User: The target is a SAM-dependent methyltransferase from a Gammaproteobacteria bacterium.

Target sequence: MVFSRFGVMFFEDPVAAFANIWSALRSSGRLAFCCWQPRAVNPFMTVPAMAALELLPAPPEMPPRTPGPFAFEEADYVTDVLTSAGFGNVAVTPLKQPLTFGRGLSLTDIVERLVQIGPIAQMVREAPEDLQQPVRDKVADAVAPFYSEDAGMTLDGQFWQVTARR

Starting binder: MTFEEELKEVTEIAKEVAKKLGKHELKSAVIFYEDGFYILVFRFSDPDDDDDDDIIIILNFFYDGIDYDFDDLKELLKDLAAKLKQ

Here is the predicted structure of the unmutated complex.
């Protein structure tokens, strides 16, 4: 089944994955998708992370194009992948969109989930015990301006909107 | 919310997006899940049109026991559909 292979190929061989999409489209078909801009330019990611960085060392940086949600963070790479797969009229445009995390949760619960996700989780797992609560307090202070009980944490995400034609 | 309920909501979002694409109708919606990542693939085609203008929209989001806000997903999908009409 084409879509069951899609996830594996998407991370390991993106040109082949998009070539399969190209072949599945009819001759005038169109492709659109969103992908994340670099983690570092997403307030949704950086506001909590920069708070933790005030007390903890930064984790090692991952290489560009590492498999995962940020594999397509480089607009020129996305264009190269799509053109190599056979697409034309490739357009990569920025989109800023507010994103919501933890709707209905307390700020404390949101912070506990944030310290279990991504780079912050790594930083916190490796932190001395006497820094565990101070880091949580820093993250809470940083997130508090963006928190409401109804919406949870709302911060901007930065995406690439990508369109292409077969 | 159960996985089945989430899948139903995603499908309804995709049907609403189809109306923004004009005469295109949703032909398939596939959810691919692996290691905390959801990849949603929607295919649309115009049932009355022989111009071979079908549309594939792909969204990548993740689910790890915290609900990604479906209103955000709906807005992303609407924005992509609007871009395609340009």

Expert: All structures and binding effects here are computed, not measured.

User: What do the binder mutations p.Asp54Ser and p.Asp79Pro do to predicted affinity?

Expert: They reduce it. Loop residue Asp54 touches target Leu25 and hydrogen-bonds to Arg26; serine keeps only the backbone pairing with Arg30. Pro79 meets target Leu95 but may distort the binder's second helix.

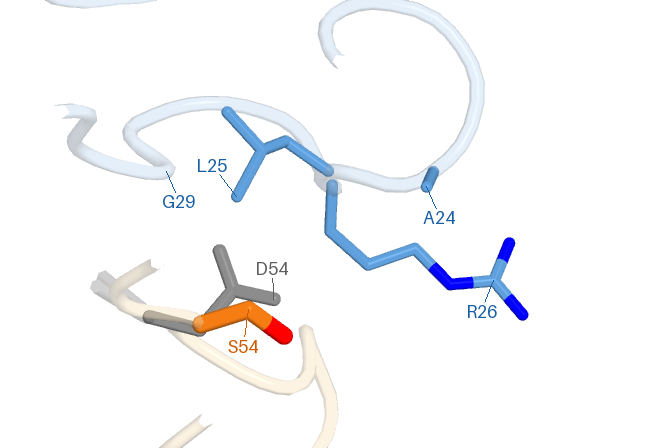
p.Asp54Ser near target Leu25 and Arg26, with old side chains gray, new ones orange and target residues blue. In every panel, a dashed line is a polar contact in that particular model; the text counts only contacts that most of the models share.

User: Do p.Leu80Val and p.Leu84Met strengthen the modelled hold?

Expert: No, predicted binding gets far weaker. These second-helix leucines cover target Ala32, Phe33, Cys34 and Thr163, and the variant has no reliable placement. Side-chain shape may matter as much as hydrophobicity.

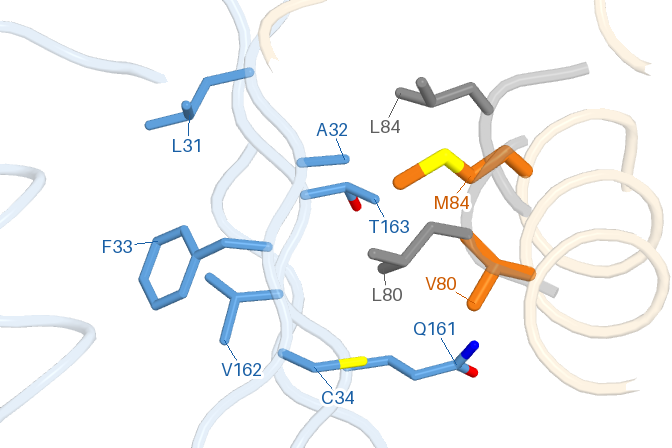
p.Leu80Val and p.Leu84Met, overlaid on the earlier pose, beside target Ala32, Cys34 and Thr163.

User: True or false: p.Val30Ser with p.Asn60Pro changes predicted binding very little.

Expert: False; it improves, making this the current lead. Neither residue at first-strand position 30 holds the target. On the third strand, Asn60 grazes target Pro69, whereas Pro60 rests against Cys34. Binder Ile58 gains backbone pairing with that cysteine, suggesting a better-seated strand.

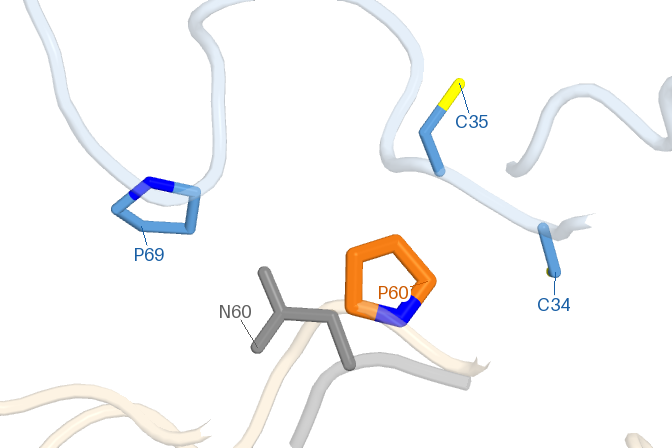
p.Asn60Pro beside target Cys34 and Pro69.

User: Is the variant with p.Val41Met, p.Ser45Leu and p.Asp72Pro expected to bind less well than the current lead?

Expert: Yes, weaker binding is predicted. On the second strand, Met41 retains contact with target Phe6 and Leu45 merely brushes Arg26. In the second helix, Pro72 loses aspartate's hydrogen bonds to target Gln97 and Thr100, a plausible cost.

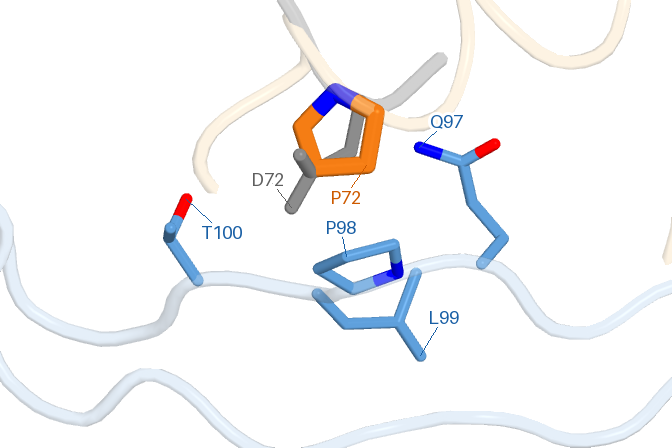
p.Asp72Pro beside target Gln97, Leu99 and Thr100.

User: How do p.Ile58Lys, p.Tyr63Phe and p.Gly65Leu affect predicted affinity?

Expert: They reduce it sharply. Ile58 nestles among target Phe10, Leu31 and Phe33, a greasy site probably unsuited to charge. Lysine keeps only Phe10 of these and loses backbone pairing with Cys34. Phe63 leaves target Pro69 and Gly118, while loop residue Leu65 reaches Ile117.

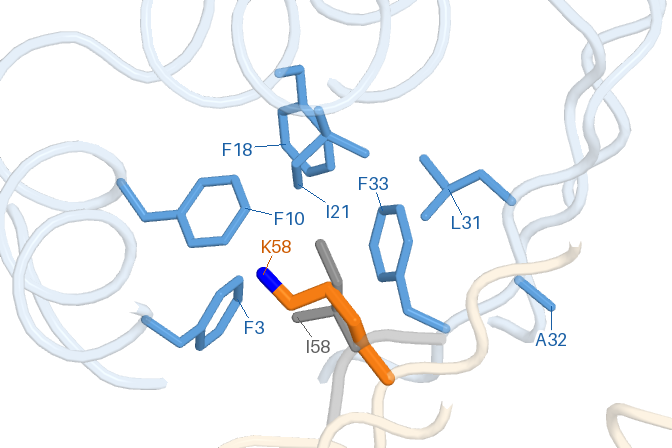
p.Ile58Lys among target Phe10, Leu31 and Phe33.

User: Do p.Asp64Ala and p.Ile66Glu tighten the computed grip?

Expert: No, predicted binding stays roughly where it is. Both loop positions lose touch with target Ile117, so that contact seems dispensable.

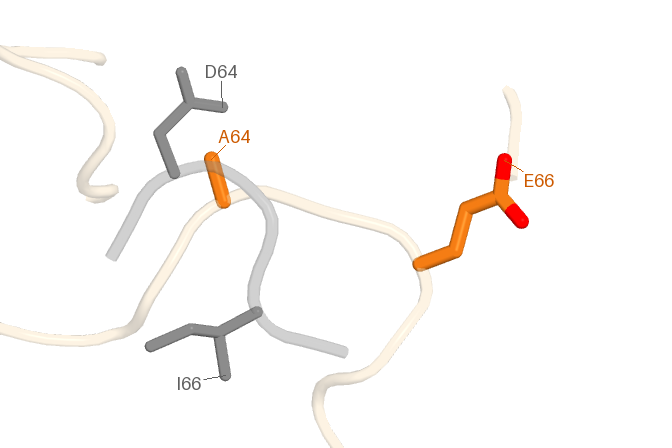
p.Asp64Ala and p.Ile66Glu, with the old binder overlaid on the new pose and no target residue near enough to draw.

User: True or false: p.Asp64Glu with p.Ile66Leu barely changes predicted binding.

Expert: True. Glu64 skims target Ile117 as aspartate does, and Leu66 trades Ile117 for Phe101, one hydrophobic partner for another. The current lead stands.

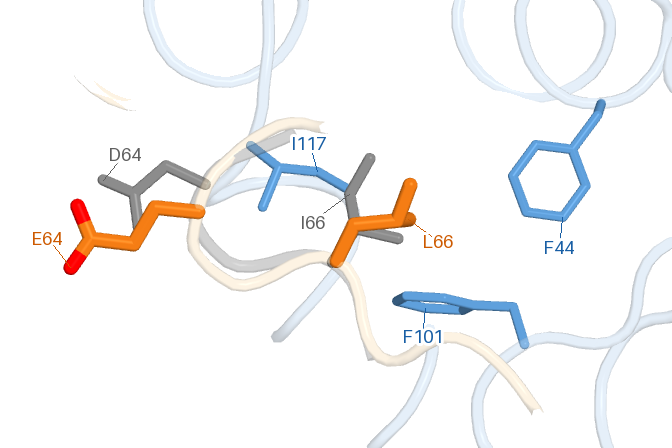
p.Asp64Glu and p.Ile66Leu near target Phe101 and Ile117.

User: Should p.Asp64Ala, p.Asp67Asn and p.Asp79Ser be expected to bind less well than the current lead?

Expert: No, better binding is expected, and this becomes the current lead. Asp79 only grazes target Gln161, whereas Ser79 hydrogen-bonds to it through side chain and backbone. Binder Asp71 gains a salt bridge to target Arg103. These may outweigh the loop losing Asp67's bridge to target Arg113 and Asp64's faint contact.

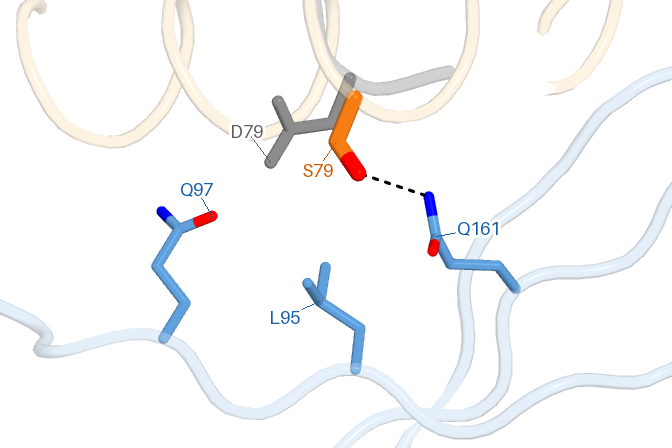
p.Asp79Ser beside target Leu95, Gln97 and Gln161.

User: What do p.Asp69Gln and p.Leu76Asp do to predicted affinity?

Expert: They lower it greatly. Neutral Gln69 loses the loop's salt bridge to target Arg103. In the second helix, Asp76 hydrogen-bonds to target Gln97 but abandons leucine's contact with Phe159, probably a poor exchange.

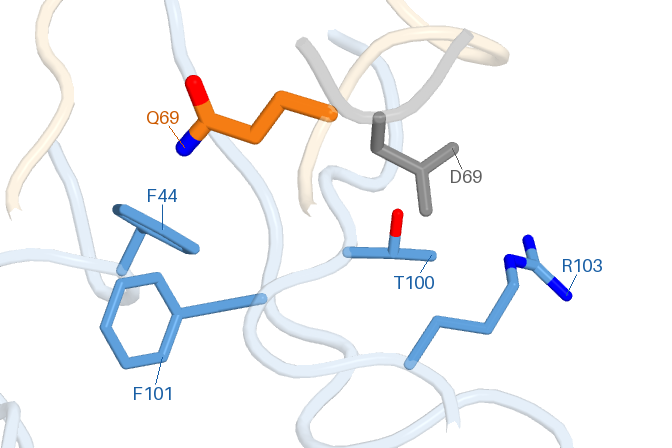
p.Asp69Gln near target Thr100 and Arg103.

User: Do p.Phe32Asp and p.Glu75Asn strengthen modelled binding?

Expert: No, it is predicted to weaken. First-strand Phe32 lies against target Phe6; aspartate instead bonds to that residue's backbone and touches Ser4 and Arg5. Lost aromatic packing may be the cost, since helix position 75 only brushes target Gln97 either way.

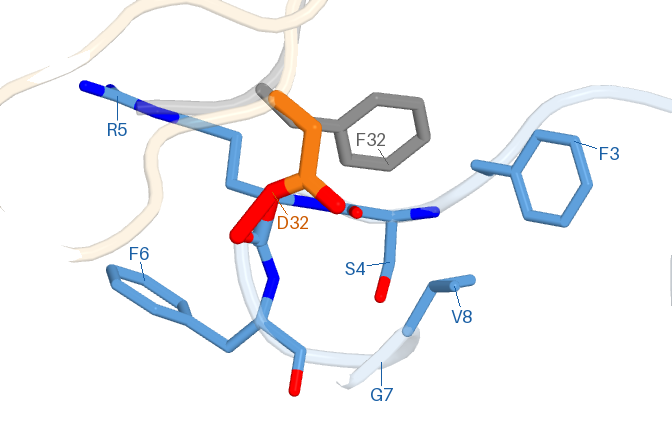
p.Phe32Asp beside target Ser4, Arg5 and Phe6.

User: True or false: p.Tyr63Leu, p.Ile66Asn and p.Leu80Asp hardly alter predicted binding.

Expert: False; it deteriorates badly, and the binder shifts. Leu63 moves from target Pro69 toward Phe159, and Asn66 from Phe101 to Thr100. Asp80 loses all of leucine's contacts around target Ala32, plausibly because charge suits that patch poorly.

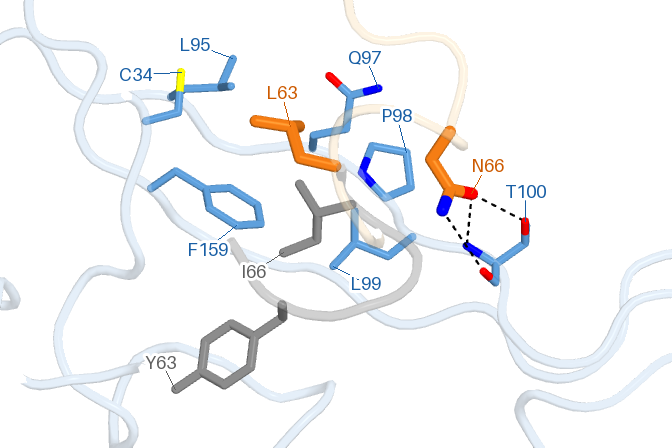
p.Tyr63Leu and p.Ile66Asn near target Thr100 and Phe159, with the old binder overlaid on the new pose.

User: Is weaker binding predicted for p.Ile39Lys, p.Asp53Asn and p.Pro60Asn?

Expert: Yes, that is the prediction. Second-strand Lys39 leans on target Phe10, and Asn60 pairs with Cys34's backbone. However, Asn53 loses the salt bridge to target Arg30, and binder Asp54 releases Leu25 and Arg26, suggesting the acidic loop loosens.

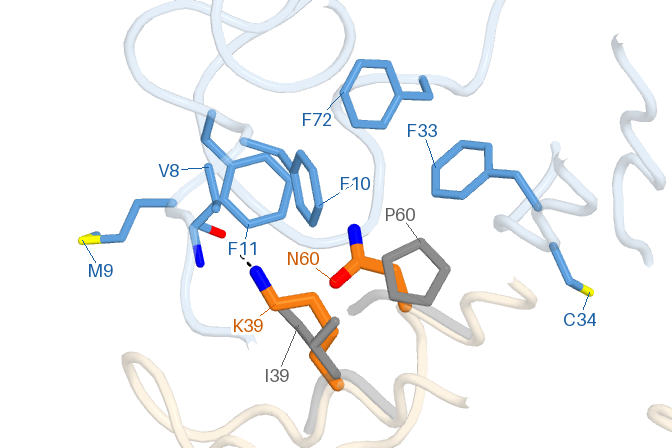
p.Ile39Lys and p.Pro60Asn near target Phe10, Phe33 and Cys34.

User: How do p.Asp51Ser and p.Tyr63Asn affect predicted affinity?

Expert: They leave it about the same. Loop residue 51 goes from grazing target Arg26 to bonding with it through its backbone. Asn63 gives up tyrosine's contacts with target Met45, Pro69 and Gly118, and binder Phe61 loses Phe11 and Trp36. The contacts don't explain this tolerance.

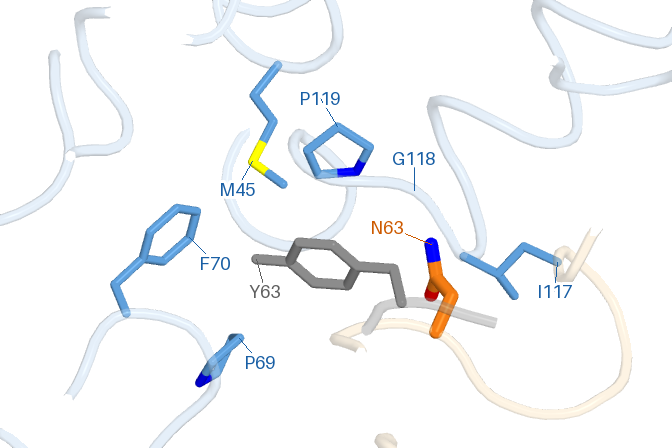
p.Tyr63Asn near target Met45, Pro69 and Gly118.

User: Do p.Ile57Val and p.Asp72Asn firm up the modelled hold?

Expert: No, predicted binding gets weaker. Strand position 57 skims target Ala32 either way. Asn72 keeps the hydrogen bond to target Thr100 but loses the one to Gln97, hinting that aspartate seats the helix better.

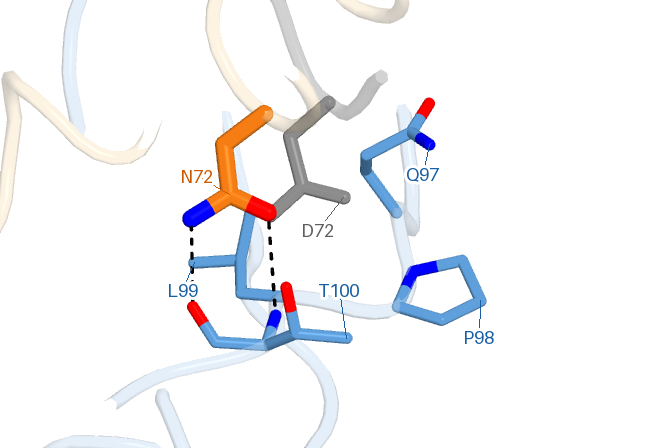
p.Asp72Asn beside target Gln97 and Thr100.

User: True or false: p.Asp49Gln with p.Asp69Glu makes little predicted difference.

Expert: False; modelled binding deteriorates. Glu69 preserves the salt bridge to target Arg103 and adds a hydrogen bond to Gly102. Loop residue Gln49 loses aspartate's bridge to target Arg26, perhaps the greater effect.

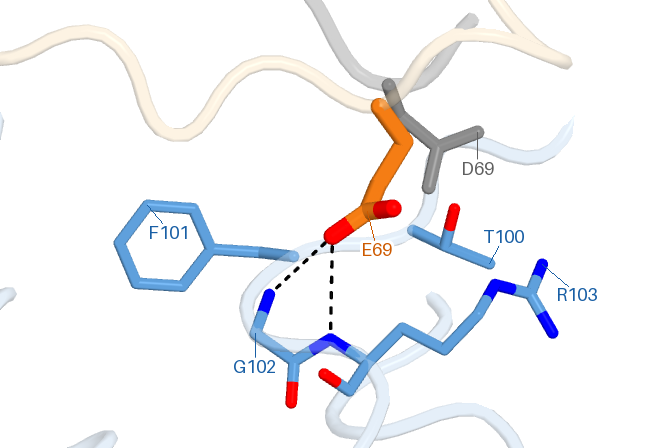
p.Asp69Glu beside target Gly102 and Arg103.

User: Is weaker binding expected with p.Arg43His, p.Phe61Tyr and p.Asp72Lys?

Expert: Yes, far weaker binding is expected. Second-strand His43 loses arginine's hydrogen bond to target Ala24. Third-strand Phe61 sits among target Phe10, Phe11, Pro69 and Phe72, while tyrosine finds no stable contact, perhaps because of its hydroxyl. Lys72 reverses the charge and loses target Thr100.

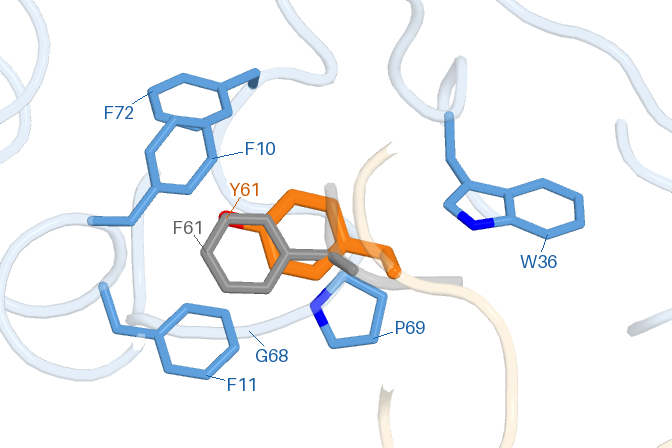
p.Phe61Tyr near target Phe10, Phe11, Pro69 and Phe72.

User: What do p.Ser79Gly and p.Leu84Gln do to predicted affinity?

Expert: They reduce it steeply. Gly79 loses the hydrogen bonds to target Gln161 and may loosen the helix. Polar Gln84 still touches target Arg30 and Ala32 but loses Thr163.

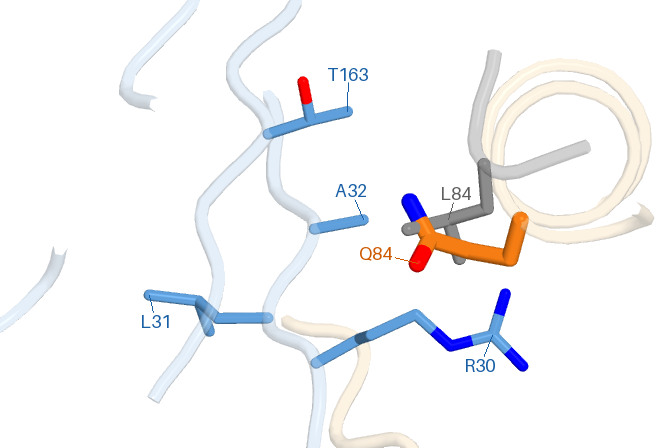
p.Leu84Gln beside target Arg30, Ala32 and Thr163.

User: Which design comes out best, and what does this target want?

Expert: The best predicted binder carries p.Val30Ser, p.Asn60Pro, p.Asp64Ala, p.Asp67Asn and p.Asp79Ser.

Final binder: MTFEEELKEVTEIAKEVAKKLGKHELKSASIFYEDGFYILVFRFSDPDDDDDDDIIIILPFFYAGINYDFDDLKELLKSLAAKLKQ

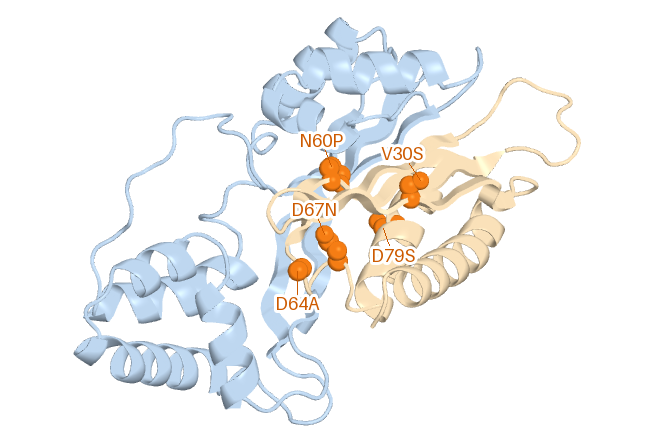
The final complex, with the target pale blue, the binder pale orange and changed side chains as orange spheres.

Because mutations come in groups, individual roles are inferences. The predictions favor a binder strand paired with the target's backbone from Arg30 to Cys34, with hydrophobic Ile56, Ile58 and Phe61 against the target's nonpolar side chains, and Phe32 on target Phe6. In the second helix, they favor leucines at 76, 80 and 84, aspartate at 72 for target Thr100, and small, polar serine at 79 for target Gln161. Binder aspartates at 49, 53, 54 and 69 suit the region around target Arg26, Arg30 and Arg103.

Binder positions 64 and 66 appear tolerant. The predictions argue against charge at 32, 58, 76 or 80, proline at 72 or 79, and replacing the helix leucines, even with other hydrophobic residues.